Side-chain replacements in a nanobody directed against a Trm112 family protein

The target was a Trm112 family protein from Planctomycetota, possibly a single domain of it. The site consisted mostly of loops, with flanking helix and strand residues, and presented both nonpolar and charged side chains.

Target sequence: MTHRKTNPLQRVIDLELLQLLCCPVDRSPLHEAGPDLLNAINEAIQKNALYTLSGRPVQKQVHGVLVRRDNSVGYLIHDFIPALIGEEGVDLAPFERVSLS

Starting nanobody (VHH): QVQLQESGGGLVQAGGSLRLSCAASGTISSIIYTGWYRQAPGKEREFVATIYINGGTLYADSVKGRFTISRDNAKNTVYLQMNSLKPEDTAVYYCAVRLPNYGGYAGEGLYWGQGTQVTVSS

Folding the sequences together gives this model.
């Protein structure tokens, strides 16, 4: 598994590593967001319309998002480092339309 | 400690307009966002629109261009202006406010109103 790619919007986290990660709150499995959700989140960041659950504004574009199995919370990947801290998660309810498409 | 009161629902013909209000009261620290969601009979609740503390907005694709969310900070009230209504917009509309949540559970710090019915006849 490699992070270098010839296609845009490839996986940021090695699949072997991803299998070892879980939600820091409820330990449920995580998957990496597809390109539509990633783009929607980065557009929201560009519009200053994204906050963590603790109320911290998210101001830097992300390389990826790890999504909990129930699709309710996402954990942001900055500089290829996932932020697996419960209060740093983002509420995905405003993006559920993207998840369906 | 947070109380939300929705109003402005009702019966309207297709193509018409309604304005929903969500007034917040009680012990309110910083509201991160206020959002509108809706639930039609037999369907899951779905996102409609959100306005964040900094004024940023997000909309569901199904309502873009027809619905506008806004806020009056003096009244602690958020509005949803709904134009060009369609029968598919028929639902109970709920407002929700997000307060800071340090435990990491998406359901904590999220407070809901009791809902207001919107019915759009063809």

All structures were computed, and each change in binding is a model's estimate for that variant rather than a measurement. Numbering is sequential along each chain. Each mutant was made from and compared with the best design so far, called the parent sequence. Residues belong to the nanobody unless assigned to the target.

1. Gly107→Arg altered a CDR3 residue with no steady target contact. Predicted affinity was higher, and the mutant became the parent sequence. Arg107 made no steady contact either, although Tyr102 gained packing on target Glu87 and framework Phe47 lost its hold on target Glu96. Replacing a flexible glycine may have helped indirectly by restraining the loop.

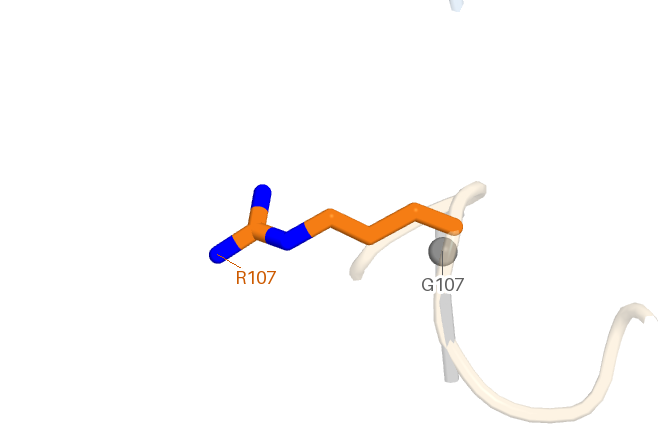
Gly107→Arg, with no target residue near enough to draw; close-ups show old side chains in gray, new ones in orange and target residues in blue. Dashes in these pictures mark polar contacts in a single prediction; the text follows the consensus of the predictions, so the two can differ.

2. Ile28→Thr changed a CDR1 position that lay clear of the target. The replacement was predicted to be neutral and was not kept. Thr28 also stayed out of contact, which probably explains the indifference.

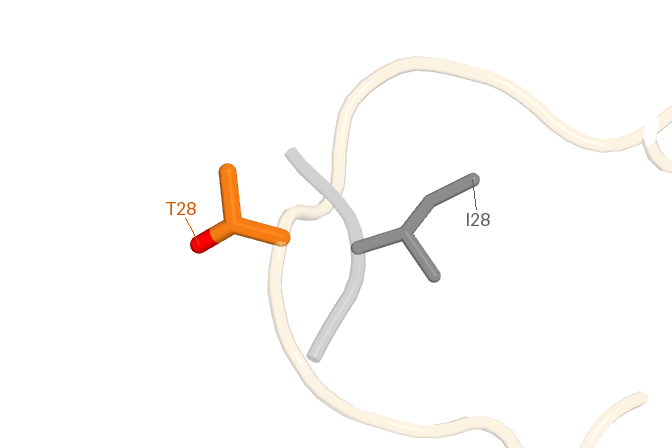
Ile28→Thr, with no target residue close enough to be shown.

3. Pro100→Val replaced a CDR3 proline that rested against target Ser54. The mutant ranked far worse, and no reliable binding pose emerged. In this sequence, the loop may have depended on the backbone restraint of the proline ring.

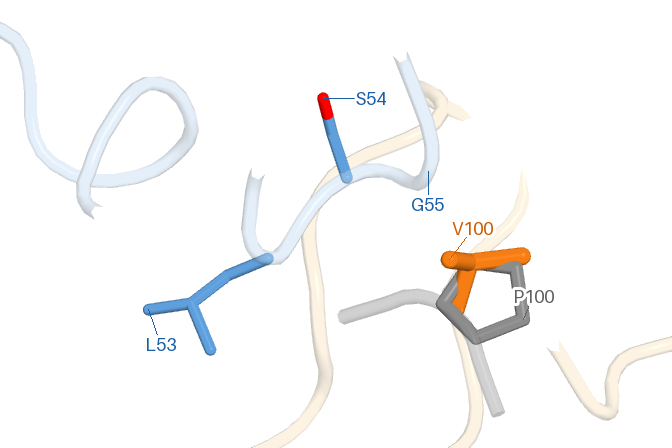
Pro100→Val, overlaid on the parent pose beside target Leu53, Ser54 and Gly55.

4. Thr57→Leu in CDR2 was combined with Tyr102→Pro and Gly104→Asn in CDR3. Tyr102 had packed on target Ser54 and Glu87, whereas the other two only grazed the target. The combination was predicted to bind worse. Leu57 remained peripheral, and Asn104 gained packing on target Leu53 and Gly86 and a hydrogen bond to the latter's backbone. However, Pro102 made no steady contact and Pro100 left target Ser54, losses that plausibly outweighed the gains.

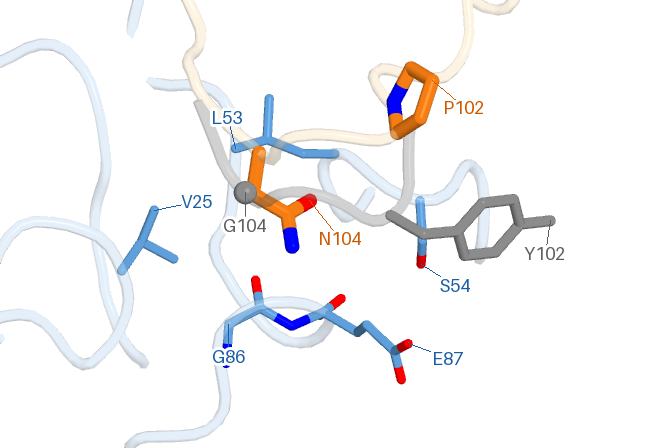
Gly104→Asn and Tyr102→Pro with target Val25, Leu53, Ser54, Gly86 and Glu87.

5. Asn101→Tyr enlarged a CDR3 residue whose backbone was hydrogen-bonded to that of target Leu53. The calculation disfavored it. Tyr101 kept the bond and packed on that leucine, but Pro100 lost target Ser54 and Tyr102 lost target Glu87. Accommodating the ring may have displaced its neighbors.

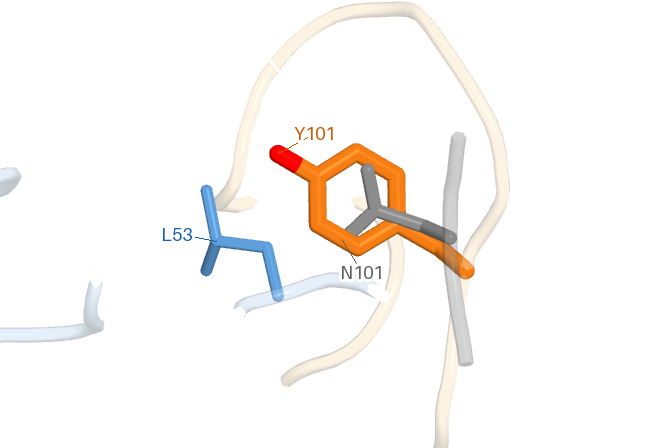
Asn101→Tyr next to target Leu53.

6. Asn101→Lys placed a long, positive side chain at the same backbone contact with target Leu53. Predicted affinity was far lower, and the complex could not be modelled with confidence. Together with the tyrosine result, this suggested that a compact, uncharged residue suited the position, even though its hydrogen bond came from the main chain.

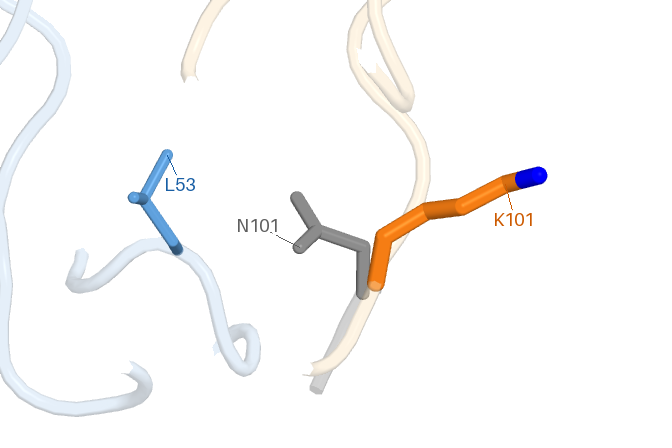
Asn101→Lys next to target Leu53.

7. Tyr52→Val, Ile53→Met and Gly56→Leu were introduced together in CDR2. Tyr52 had covered target Ala49, Leu50 and Tyr51 and hydrogen-bonded to the alanine's backbone; Ile53 lay on target Tyr51, and Gly56 made only glancing contact. This mutant ranked worse. Met53 retained its partner and Leu56 reached target Asn48, but Val52 lost both the hydrogen bond and target Leu50. Packing of Asn54 on target Tyr51 and Tyr102 on target Glu87 also disappeared. Removing the large, polar-tipped ring at 52 was a likely but untested cause.

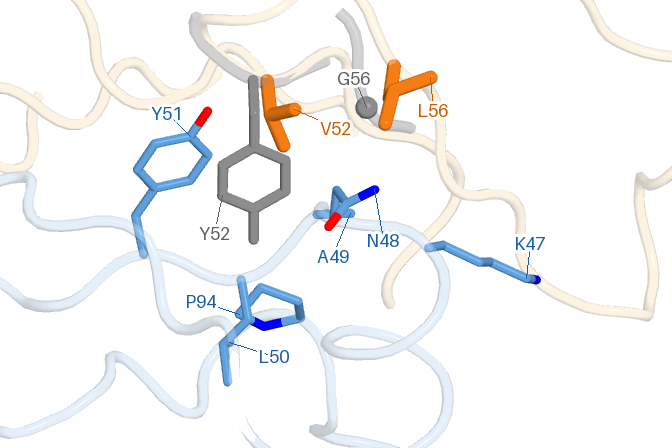
Tyr52→Val and Gly56→Leu against target Lys47 through Tyr51 and Pro94.

8. Ile28→Thr, Gly56→Ala and Tyr105→Asp changed one residue in each CDR. Ile28 was out of contact, Gly56 skirted target Lys47 through Ala49, and Tyr105 packed on target Val25. The set was predicted to be beneficial, and all three were carried forward. Ala56 settled against target Ala49, Asp105 only brushed target Val25, and Thr28 remained clear. Since Thr28 alone had been neutral, the added methyl at 56 or the acid at 105 probably mattered, but their effects were not separated.

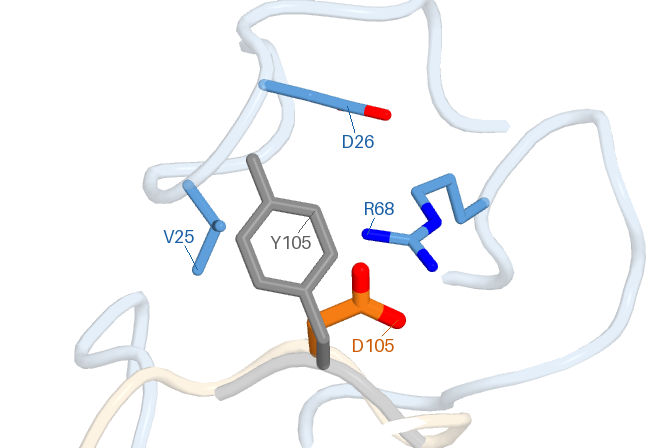
Tyr105→Asp near target Val25, Asp26 and Arg68.

9. Asn54→Tyr in CDR2 accompanied Pro100→His and Gly104→Thr in CDR3. Asn54 had hydrogen-bonded to target Tyr51 and the backbone of target Asn48, Pro100 lay on target Ser54, and Gly104 was marginally in contact. Binding was predicted to be much worse, with no dependable pose. Losing the asparagine's hydrogen bonds or crowding CDR3 could each have been responsible.

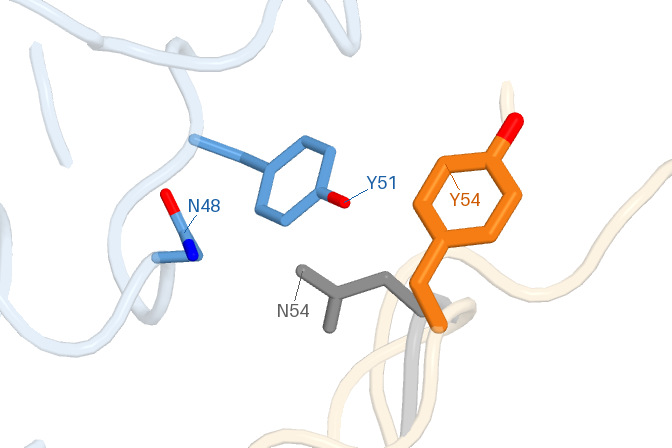
Asn54→Tyr, overlaid on the parent pose with target Asn48 and Tyr51.

10. Arg98→Asp reversed the charge of a CDR3 residue that formed a salt bridge with target Asp91. It was predicted to be strongly deleterious, and the nanobody could not be placed reliably. The replacement presumably exchanged an attractive ion pair for repulsion between two carboxylates.

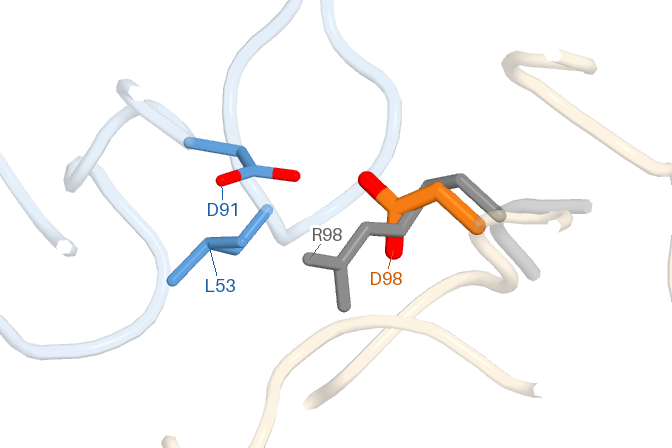
Arg98→Asp with target Leu53 and Asp91.

11. Pro100→Val was tested again, now alongside Thr28, Ala56 and Asp105, with the proline still resting on target Ser54. This time the calculation favored it, and it entered the parent sequence. Val100 kept that contact, Asp105 packed on target Val25, Ala106 packed on target Val73, and framework Tyr37 hydrogen-bonded to the backbone of target Ala93. The reversal from mutant 3 suggested that the intervening replacements let a less constrained loop seat well, although the contacts did not show how.

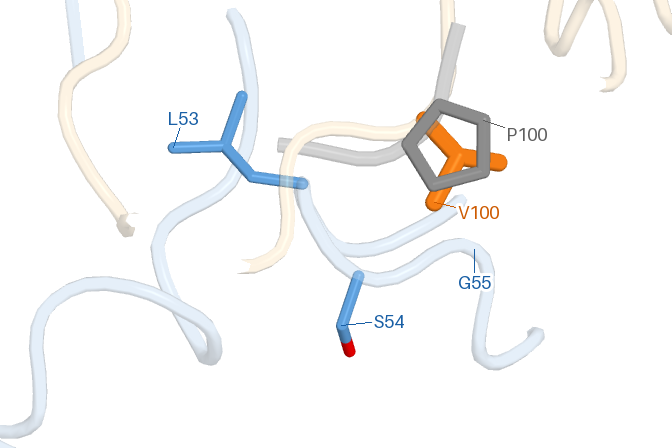
Pro100→Val beside target Leu53, Ser54 and Gly55.

12. Tyr33→His shortened a CDR1 residue that hydrogen-bonded to target Asp91 and packed on it and on target Pro94. The mutant ranked better and became the parent sequence. His33 preserved the hydrogen bond and the proline contact. Thr50 gained packing on target Pro94, Tyr52 on target Leu50 and Arg98 on target Leu53, while Tyr37 lost its new hydrogen bond. The smaller ring may have allowed the surrounding surfaces to approach more closely.

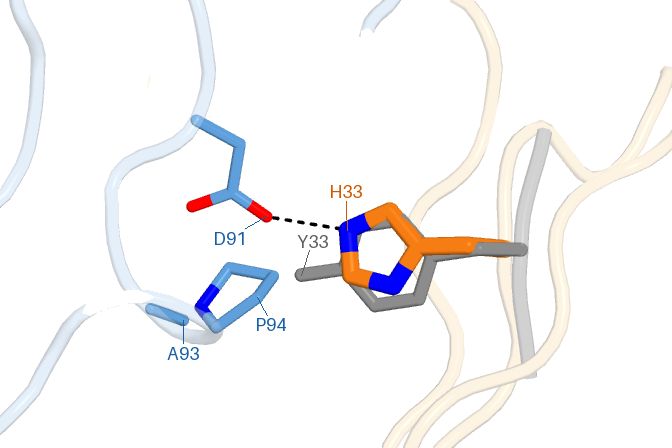
Tyr33→His with target Asp91, Ala93 and Pro94.

13. Leu58→Phe enlarged a CDR2 side chain nestled among target Ala44, Ala49 and Phe95. Predicted affinity was lower. Phe58 retained only target Phe95, Tyr52 lost target Leu50, and a salt bridge from framework Glu46 to target Arg97 disappeared. The flat ring apparently fitted this nonpolar patch less well than branched leucine.

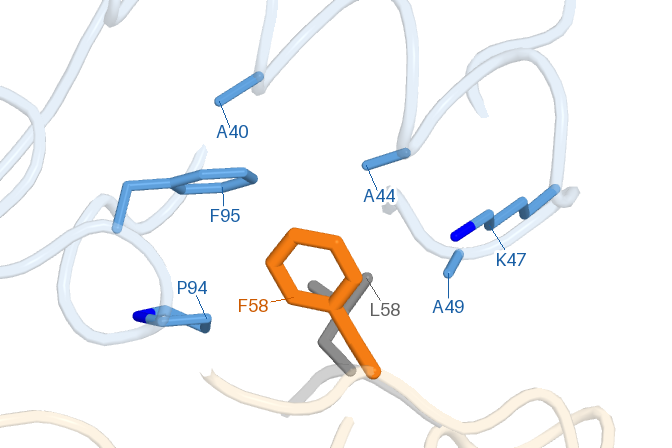
Leu58→Phe among target Ala40, Ala44, Lys47, Ala49, Pro94 and Phe95.

14. Arg98→Glu put a longer acid in place of the arginine, which now packed on target Leu53 and Asp91 besides forming its salt bridge. The calculation heavily disfavored the mutant and gave no credible pose. As with aspartate, a negative charge facing target Asp91 was the likely problem.

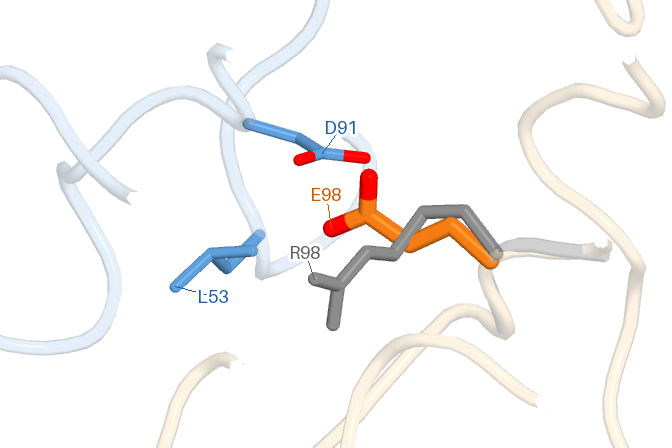
Arg98→Glu, overlaid on the parent pose near target Leu53 and Asp91.

15. Tyr102→Phe removed the hydroxyl from a CDR3 ring lying on target Ser54. Predicted affinity was essentially unchanged, and tyrosine was retained. Phe102 made the same contact, implying that the hydroxyl contributed little.

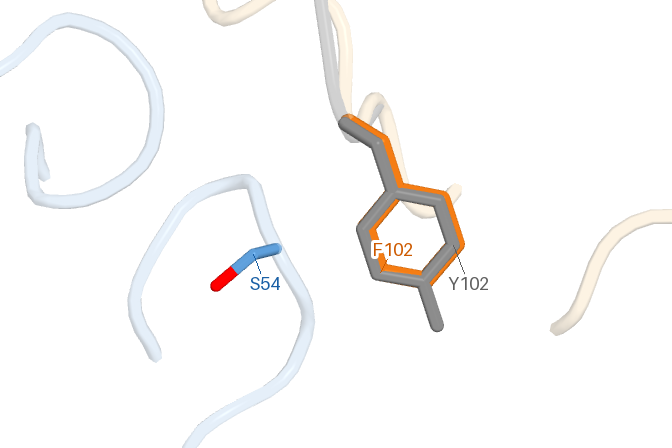
Tyr102→Phe against target Ser54.

16. Ala106→Pro altered a CDR3 residue touching target Leu53 and Val73. The mutant ranked about level with the parent sequence and was not adopted. Pro106 kept both partners and added target Arg68 and Ser72; the contacts did not explain why this brought no gain.

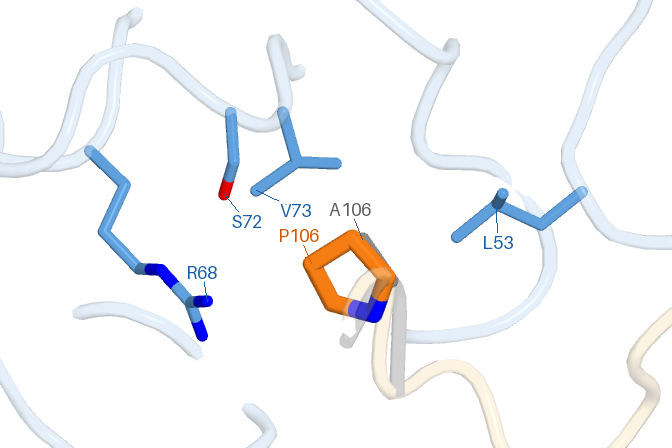
Ala106→Pro with target Leu53, Arg68, Ser72 and Val73.

17. Arg98→Leu, Gly104→Val and Leu110→Ile were combined in CDR3. Arg98 had paired with target Asp91 and packed on target Leu53, while the other two lay at the fringe of the interface. The mutant was predicted to bind far worse, and its pose was unresolved. Loss of the salt bridge would fit both earlier results at 98, but the accompanying replacements could also have contributed.

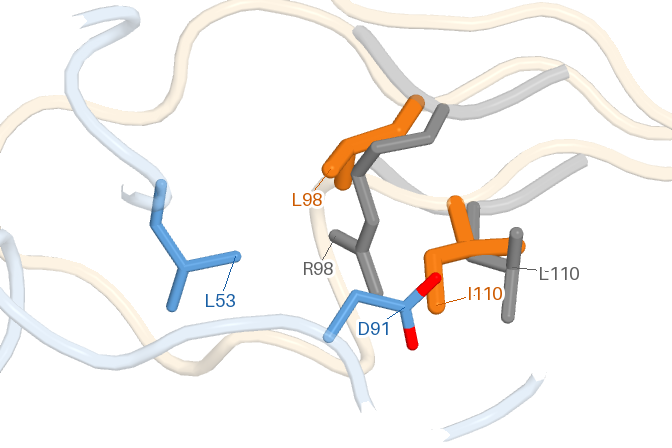
Arg98→Leu and Leu110→Ile near target Leu53 and Asp91.

The best design was mutant 12, carrying Ile28→Thr, Tyr33→His, Gly56→Ala, Pro100→Val, Tyr105→Asp and Gly107→Arg. It ranked far better than the starting nanobody, with a confidently predicted interface. In this model, Arg107 formed a salt bridge with target Asp26, although it also lay near the like charge of target Arg68.

Final sequence: QVQLQESGGGLVQAGGSLRLSCAASGTTSSIIHTGWYRQAPGKEREFVATIYINGATLYADSVKGRFTISRDNAKNTVYLQMNSLKPEDTAVYYCAVRLVNYGGDAREGLYWGQGTQVTVSS

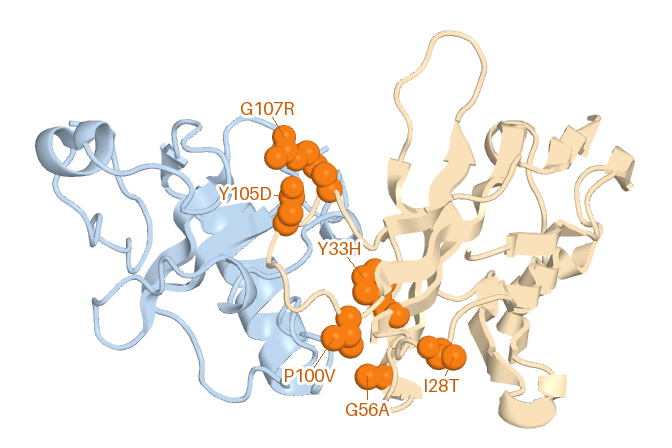
The final complex, with the target in pale blue, the nanobody in pale orange and side chains differing from the start as orange spheres.

Overall, the predictions favored arginine at 98 and a compact hydrogen-bonding ring at 33, both directed at target Asp91. Along target Asn48 through Tyr51, the preferred CDR2 offered Tyr52 and Asn54 for hydrogen bonding and packing, with a small Ala56, although these were varied only in combinations. Leucine at 58 suited the nonpolar patch around target Phe95. At target Leu53 and Ser54, the calculation favored Asn101 for the backbone pairing and accepted either tyrosine or phenylalanine at 102; valine at 100 helped only in the later background. Arginine was preferred to glycine at 107, and framework residues extended the interface across target Ala93 through Arg97. The changes to avoid, according to the predictions, were acids or other loss of positive charge at 98, tyrosine or lysine at 101, and phenylalanine at 58.